# Fitting a nanobody to a helix and a strand of a UPF0102 protein

A site made of a helix beside a β-strand poses a mixed chemical problem. It offers nonpolar side chains to cover, backbone groups to pair with, and charges that are costly to strip of water. Here the site belonged to the bacterial UPF0102 protein SAMN02745124_01846, and the binder was a nanobody. All structures and outcomes below were computed, and no affinity was measured in an experiment.

Target sequence: MSRQRSETGKQGEQLAADFLVAAGYRIVARNYREKCGEIDIIARDGPTWVFIEVKARRSRRYGAPIEAVTSHKQRQISATALLYLSRHGLLEAPARFDVVGIDLADAVRPQIVHLKDAFSTS

Starting nanobody: EVQLLESGGGEVQPGGSLRLSCAASGFTLSIDYMSWYRQAPGKQREWVSVIRRDGSTAYAESVKGRFTISRDNAKNTLYLQMSSLRAEDTAVYYCARFYSRSPTYYFRSWGQGTLVTVKP

The predicted pose of the binder on its target:
């Protein structure tokens, strides 16, 4: 089931997409939904299919690292990615799961954290 | 002090051309990801183009084949060559940089903007 996204979430996802393009990724899909879950961004890093969770916030007092993706969310993202790969005939393609954290506390100069291979399927 | 200063905007007829410049100071432009964005009246700022550290480029679909991003490292200046301009290209154009403080952390910062108006 999809969820209503906040304004912070919408701005964060757009910044994540812009950053990924600047870093050399090709954006393939955004807000990809299946019954089992949703993936914020699907991108290519050369031959590799990258499934990206975007976590956006406006920290004031923290500056803490981005929150980990829960085991439940990891399972949802993984199942959704598998369906994507299956539907497109890509089950043999290299794939990974990334997290992009966005902190919009300074709207003029937001912070971007990109964690490659942030989790794996078990 | 880090600064990005755009120039070269102005009024142009449909089908015309303009070259925008973004003079960078306080950092070496070639070590960052440099981008152009634009903001039309009443709209959100949208990405136009990027040039990367290795010189590779990417463009928004709406400008592919009409706009060319480039840089001159000796002058520490980013350029956007715009041709076949249309009314929908009317906007304030901003240069932007994505820069890194570590392998994991990046930031985006903006220039001041330059206005491009494509007359009817």
């Amino acid at each position: 089931m999809s969820r209503q996204r906040s304004e912070t979430g919408k701005q964060g996802e757009q910044l994540a997409a812009d950053f990924l393009v600047a870093a050399g990724y090709r954006i393939v899909a955004r807000n990809y939904r299946e019954k089992c879950g949703e993936i914020d961004i699907i991108a290519r890093d050369g031959p590799t299919w990258v499934f990206i969770e975007v976590k956006a916030r406006r920290s004031r007092r923290y500056g803490a690292p981005i929150e980990a993706v829960t085991s439940h969310k990891q399972r949802q993202i993984s199942a959704t990615a598998l369906l994507y790969l299956s539907r497109h005939g890509l089950l043999e393609a290299p794939a990974r799961f990334d997290v992009v954290g966005i902190d919009l506390a300074d709207a003029v100069r937001p912070q971007i954290v990109h964690l490659k291979d942030a989790f794996s399927t078990s | 002090e880090v600064q990005l200063l755009e120039s070269g905007g102005g009024e142009v007829q449909p089908g015309g051309s303009l070259r925008l410049s973004c003079a960078a100071s306080g950092f070496t432009l070639s070590i960052d990801y440099m981008s152009w964005y634009r903001q039309a009246p009443g709209k959100q700022r949208e990405w136009v183009s990027v040039i990367r550290r290795d010189g590779s480029t990417a463009y928004a679909e709406s400008v592919k084949g009409r706009f060319t991003i480039s840089r001159d490292n000796a002058k520490n200046t980013l350029y956007l060559q715009m041709s076949s301009l249309r009314a929908e290209d009317t906007a304030v154009y901003y240069c932007a940089r994505f820069y890194s403080r570590s392998p994991t952390y990046y930031f985006r910062s903006w220039g001041q903007g330059t206005l491009v108006t494509v007359k009817p």

Residues are numbered sequentially along each chain, without an antibody numbering scheme. In the starting model, the nanobody's framework and its CDR1 and CDR2 loops met the target helix around Asp18 and Ala22, while CDR3 touched both the helix and the strand around Ile112. A script chose the mutations, and each trial was built on and compared with the best design so far, called the template.

## 1. Phe98Ile and Tyr99Phe

In CDR3, Phe98 lay against the target's Leu15, Asp18, Phe19, Ala22 and Ile112, and its neighbour Tyr99 hydrogen-bonded to target Arg109. With isoleucine and phenylalanine in their places, the design ranked far worse, and the start remained the template.

The variant could not be placed reliably on the target, so there were no new contacts to read. Losing either the ring at 98 or the hydroxyl at 99 could have been responsible.

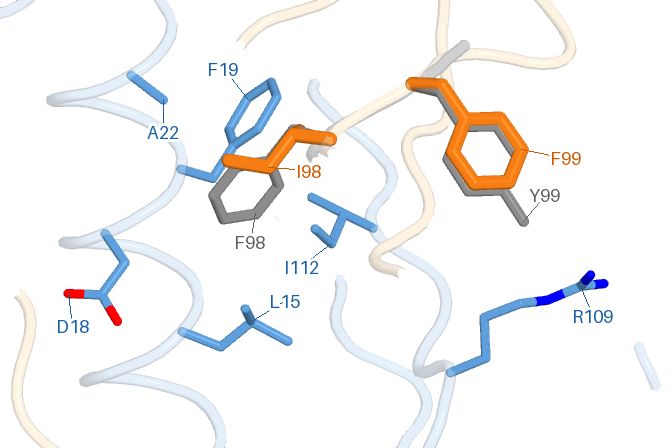
Phe98Ile and Tyr99Phe laid onto the template's pose, with old side chains in gray, new ones in orange, and target Leu15, Asp18, Phe19, Ala22, Arg109 and Ile112 in blue. These views use one predicted model apiece and draw its polar contacts as dashes; some don't hold up in repeat predictions, and the text doesn't count them.

## 2. Arg101Glu

Arg101 in CDR3 held its positive charge close to another, that of target Arg109. When it became glutamate, predicted affinity increased greatly, and the variant became the template.

Glu101 formed a salt bridge with Arg109, and the binder's Phe107 gained contact with target Tyr62. The gain was probably large because one mutation both removed a repulsion and supplied an attraction.

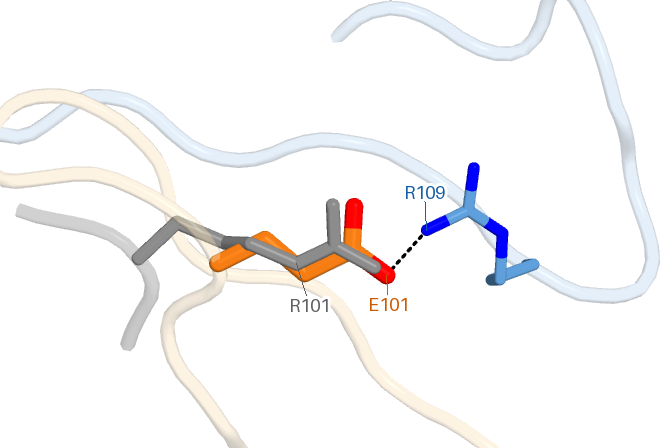
Arg101Glu beside target Arg109.

## 3. Ser109Met

The binder's Ser109, in CDR3, only grazed target Val108. Replacing it with methionine left predicted binding about the same, and the mutation was not kept.

Met109 found no lasting partner, which suggested that its extra nonpolar surface went unused. Nearby, binder Phe107 traded target Tyr62 for Pro110, and binder Arg108 lost a backbone hydrogen bond to Pro110.

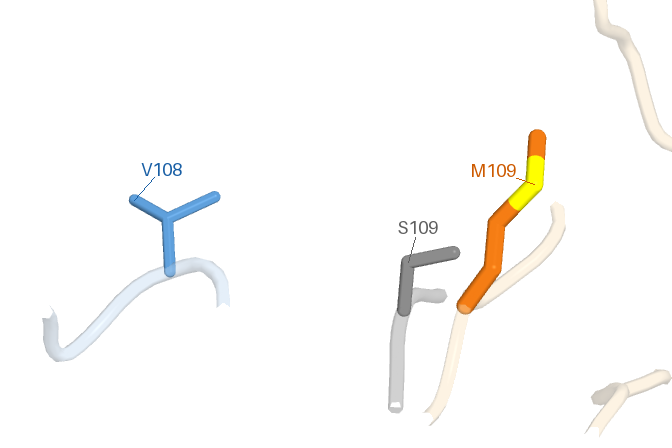
Ser109Met with target Val108.

## 4. Tyr33Met and Tyr105Gln

Tyr33 in CDR1 rested on the target's Phe19, Ala22 and Ala23, while Tyr105 in CDR3 touched target Gln111 and Val113. The variant with methionine and glutamine ranked better, and both mutations were carried forward.

Met33 kept the alanine contacts, and Gln105 kept Gln111. The binder's Thr104 gained a backbone hydrogen bond with target His114 and contact with Leu115. Removing bulky rings may have let CDR3 settle along the strand, though neither mutation could be credited alone.

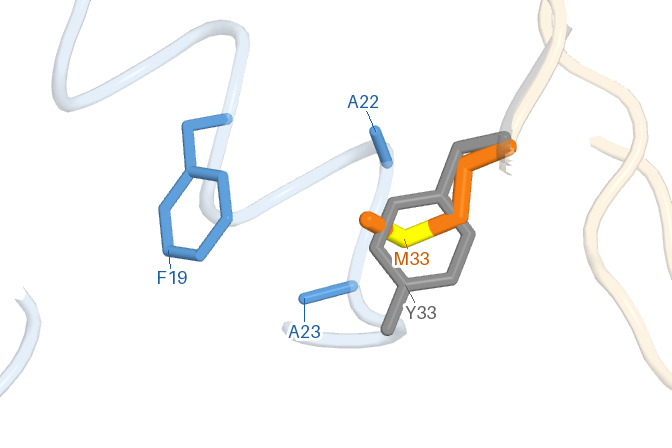
Tyr33Met with target Phe19, Ala22 and Ala23.

## 5. Met33Pro and Gln105Thr

The same binder positions changed again: Met33, against target Ala22 and Ala23, became proline, and Gln105, against target Gln111, became threonine. Predicted binding was stronger, making this the new template.

Pro33 touched only Ala22, and Thr105 stayed on Gln111. Binder Phe107 gained target Pro110, while binder Arg52 and Arg108 lost hydrogen bonds to the backbone of target Ala22 and Pro110, respectively. These contacts did not explain the gain. Proline restricts the backbone and threonine favors extended strands, so either might have helped to hold a suitable shape.

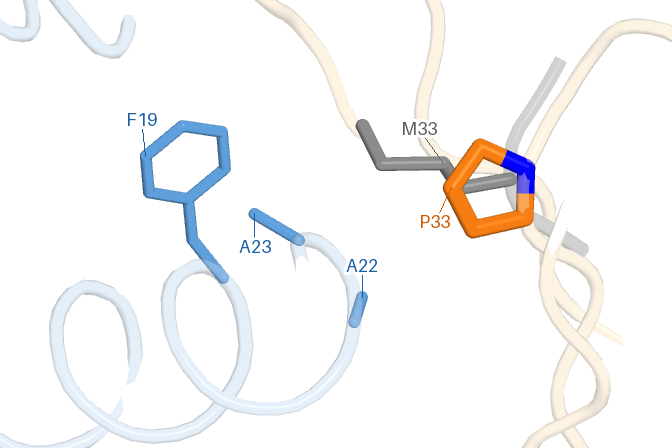
Met33Pro near target Phe19, Ala22 and Ala23.

## 6. Tyr106Met and Arg108Leu

Tyr106 in CDR3 pressed against target Phe19 and Ile112 and paired with the backbone of Ile112. Binder Arg108 lay against target Leu15 and formed a salt bridge with Asp18. With methionine and leucine substituted, predicted affinity decreased, and the template stood.

Met106 retained Phe19 and the backbone bond but no longer packed against Ile112. Leu108 made a backbone hydrogen bond to target Pro110 but lost Leu15 and the salt bridge, and binder Phe98 also lost Leu15. New contacts from binder Trp47 and Thr105 apparently did not compensate.

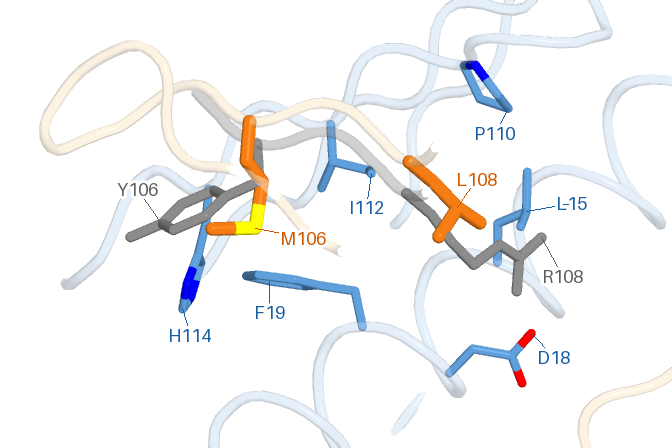
Tyr106Met and Arg108Leu with target Leu15, Asp18, Phe19, Pro110, Ile112 and His114.

## 7. Tyr106Phe and Arg108Val

Here the binder's Tyr106, on target Phe19 and Ile112, shed only its hydroxyl, while Arg108, on target Leu15 and Asp18, became valine. The pair ranked worse and was set aside.

Phe106 kept Phe19 and the backbone bond but lost the packing against Ile112. Val108 touched Leu15 and bonded to the backbone of target Pro110, yet had no charge to offer Asp18. Either loss might have outweighed the contacts gained elsewhere, which included a hydrogen bond from binder Gln44 to target Glu7.

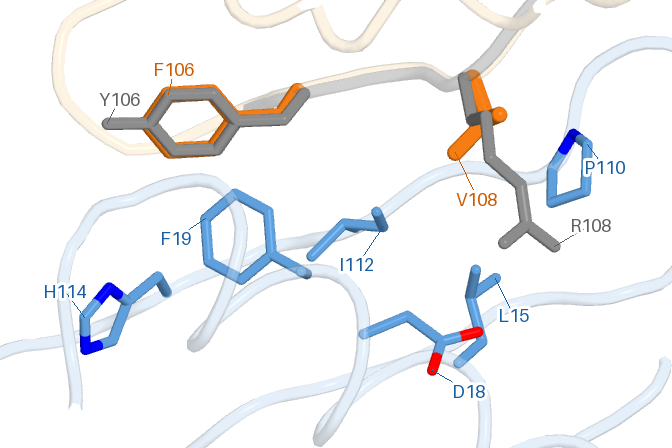
Tyr106Phe and Arg108Val with target Leu15, Asp18, Phe19, Pro110, Ile112 and His114.

## 8. Phe98Ile and Thr104Gln

Binder Phe98, which bridged the target helix and Ile112, became isoleucine. Thr104, which paired with the backbone of target His114 and touched Leu115, became glutamine. Predicted binding was much weaker, so neither was kept.

Ile98 reached only target Phe19, and binder Tyr106 stopped packing against Ile112. Gln104 held the backbone bond but lost Leu115. A short, branched side chain probably could not fill the space of the ring at 98, in line with trial 1, although neither trial isolated that mutation.

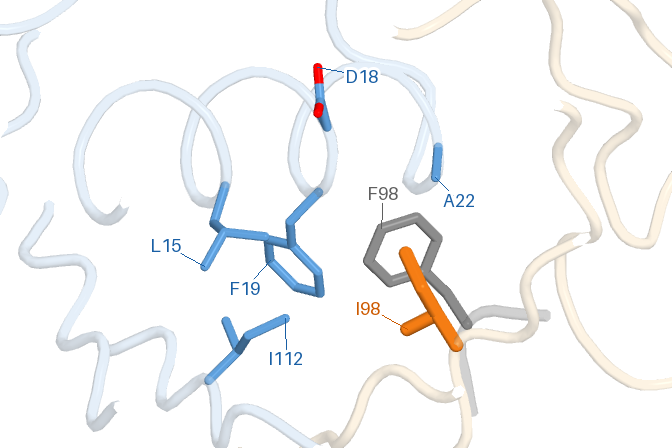
Phe98Ile among target Leu15, Asp18, Phe19, Ala22 and Ile112.

## 9. Phe98Glu and Phe107Leu

Glutamate replaced binder Phe98 between the helix and strand, and leucine replaced Phe107, which lay along target Tyr62, Arg109, Pro110 and Gln111. Predicted affinity decreased sharply, leaving the template unchanged.

No trustworthy bound arrangement emerged. A carboxylate among nonpolar residues and beside target Asp18 would be expected to suffer both desolvation and repulsion, but losing the ring at 107 may also have mattered.

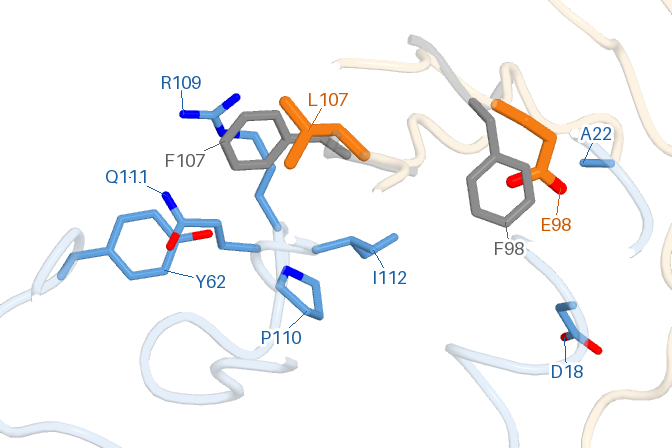
Phe98Glu and Phe107Leu laid onto the template's pose, with target Asp18, Ala22, Tyr62, Arg109, Pro110, Gln111 and Ile112.

## 10. Tyr106Phe and Arg108Ala

Binder Tyr106, against target Phe19 and Ile112, again became phenylalanine, while Arg108, the partner of target Leu15 and Asp18, became alanine. This design ranked far worse than the template and was dropped.

Phe106 behaved as in trial 7, but Ala108 made only a backbone bond to target Pro110. The two variants differed only at 108, so valine's contact with Leu15 may have softened the earlier loss. Arginine plausibly served twice over, with its nonpolar stem on Leu15 and its charged tip on Asp18.

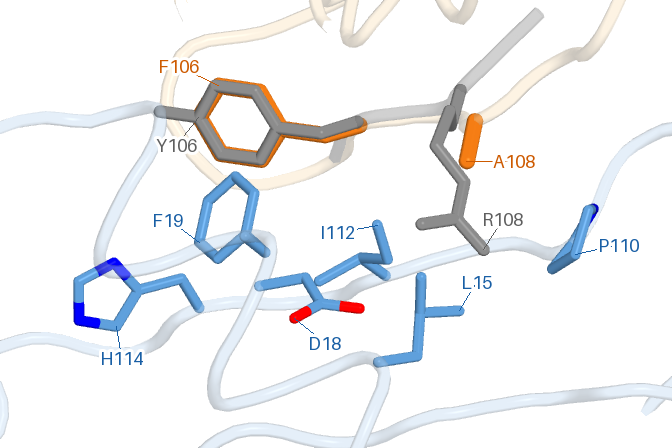
Tyr106Phe and Arg108Ala with target Leu15, Asp18, Phe19, Pro110, Ile112 and His114.

## 11. Glu101Arg and Arg108Val

The binder's Glu101 and Arg108 formed salt bridges with target Arg109 and Asp18, respectively. Changing them to arginine and valine made predicted binding weaker, and the template was retained.

Arg101 again faced a like charge, while Val108 touched target Leu15 and bonded to the backbone of Pro110. The missing salt bridges were the likely cause. The penalty was milder than trial 2 would have suggested, a hint that effects did not simply add.

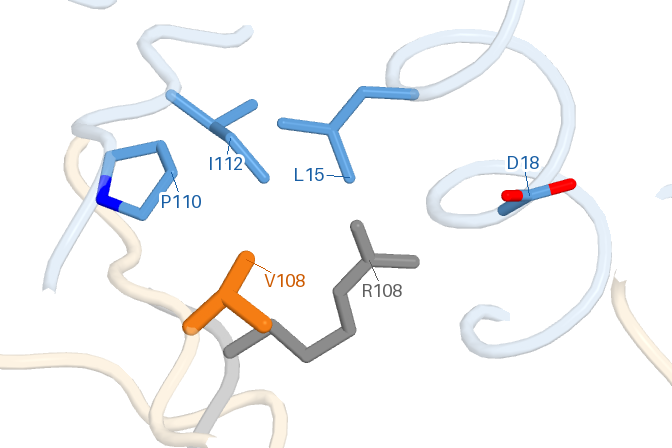
Arg108Val with target Leu15, Asp18, Pro110 and Ile112.

## 12. Tyr106Leu

Binder Tyr106, whose ring met target Phe19 and Ile112, was changed on its own to leucine. A large decrease in predicted affinity followed, and tyrosine stayed.

Leu106 preserved the backbone bond and the Phe19 contact but lost the packing against Ile112. Methionine and phenylalanine had lost it too, with smaller penalties in trials 6 and 7, so contacts alone did not explain the size. Leucine's branched shape may have fitted especially poorly.

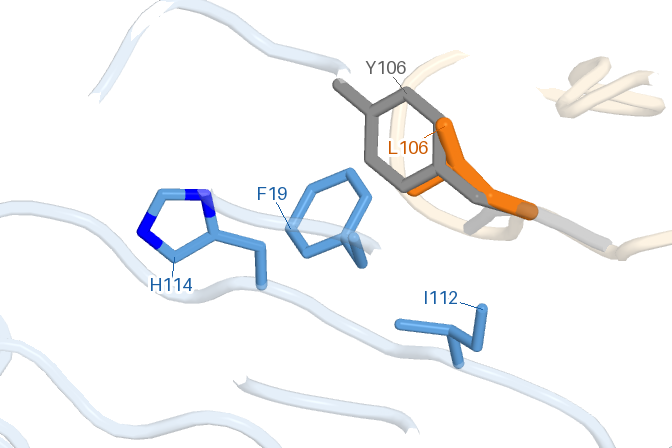
Tyr106Leu with target Phe19, Ile112 and His114.

## 13. Pro33Leu and Thr105His

Pro33 in CDR1 touched target Ala22, and Thr105 in CDR3 touched target Gln111. With leucine and histidine there, predicted binding was far weaker, and both were discarded.

Leu33 reached Ala22 and Ala23, and His105 shifted to target Val113. Binder Arg52 regained its bond to Ala22, while Phe107 lost target Pro110. These modest changes did not account for so large a drop. Losing the backbone preferences of proline or threonine was one possible cause.

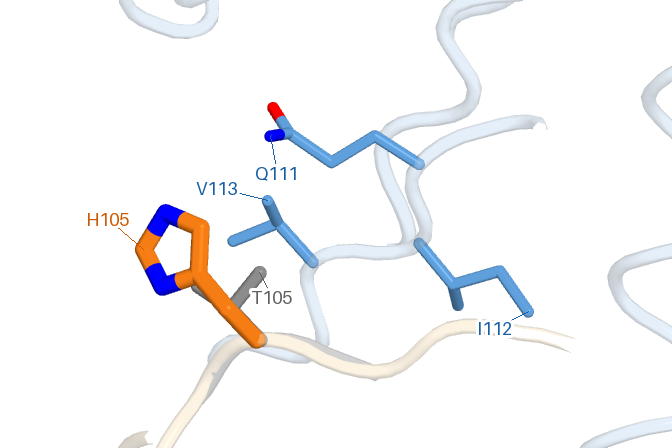
Thr105His beside target Gln111, Ile112 and Val113.

## 14. Thr104Ser

Binder Thr104 paired with the backbone of target His114 and leaned on Leu115. Serine, which lacks its methyl group, ranked about the same, and the template kept threonine.

Ser104 maintained the backbone bond without touching Leu115, which suggested that this side-chain contact contributed little.

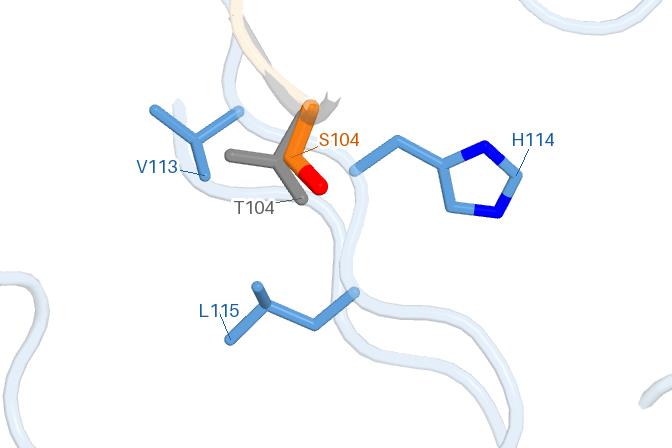
Thr104Ser with target Val113, His114 and Leu115.

## 15. Pro33Asn and Thr104Ser

Serine again replaced binder Thr104 beside target His114 and Leu115, and asparagine replaced Pro33 on target Ala22. Predicted affinity decreased, and the template held.

Asn33 touched Ala22 and hydrogen-bonded to its backbone, but binder Tyr37 lost its hydrogen bond to target Asp18, and Phe107 lost target Tyr62. Since Thr104Ser alone had been roughly neutral, Pro33Asn was the likelier cause. A new hydrogen bond may have been poor payment for lost rigidity and disturbed contacts.

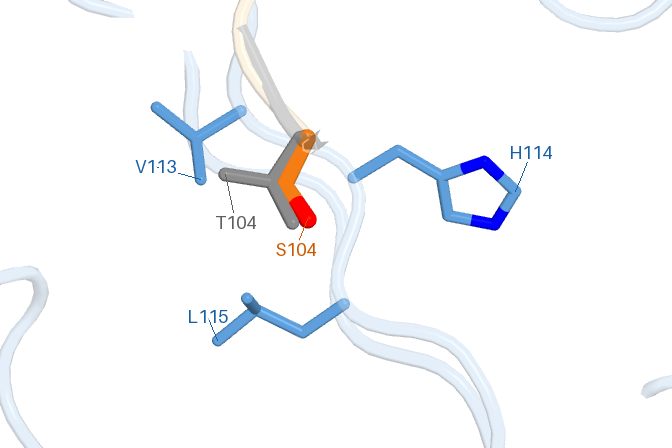
Thr104Ser alongside target Val113, His114 and Leu115.

## The resulting design and what the target wants

The best design was the template from trial 5. It carried Tyr33Pro, Arg101Glu and Tyr105Thr, ranked far better than the start, and had a confidently predicted interface.

Final nanobody: EVQLLESGGGEVQPGGSLRLSCAASGFTLSIDPMSWYRQAPGKQREWVSVIRRDGSTAYAESVKGRFTISRDNAKNTLYLQMSSLRAEDTAVYYCARFYSESPTTYFRSWGQGTLVTVKP

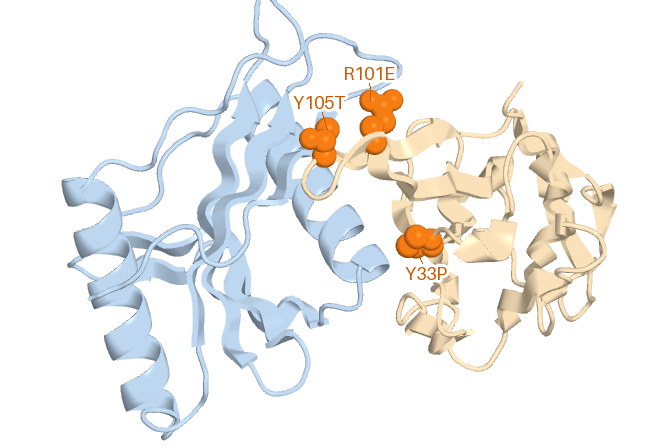
The whole final complex, with the target in pale blue, the binder in pale orange, and side chains that differ from the start as orange spheres.

The predictions favored an aromatic core in CDR3, with Phe98 and Tyr106 spanning the target helix and Ile112, and Phe107 lying near target Pro110. Only Tyr106 among these was tested alone. They also favored complementary charges: an acid at binder position 101 for target Arg109, and arginine at 108 for target Asp18 and Leu15.

Binder positions 104 and 106 paired with the target strand through their backbones, and either threonine or serine served at 104. Proline at 33 with threonine at 105 was the best pairing tried. The binder's Tyr37, Trp47, Val50 and Arg52 covered the helix but were never varied.

The predictions argued against replacing the core rings with aliphatic or charged side chains, placing a positive charge beside target Arg109, shortening binder Arg108 to a nonpolar residue, or enlarging positions 33 and 105 merely to add contacts.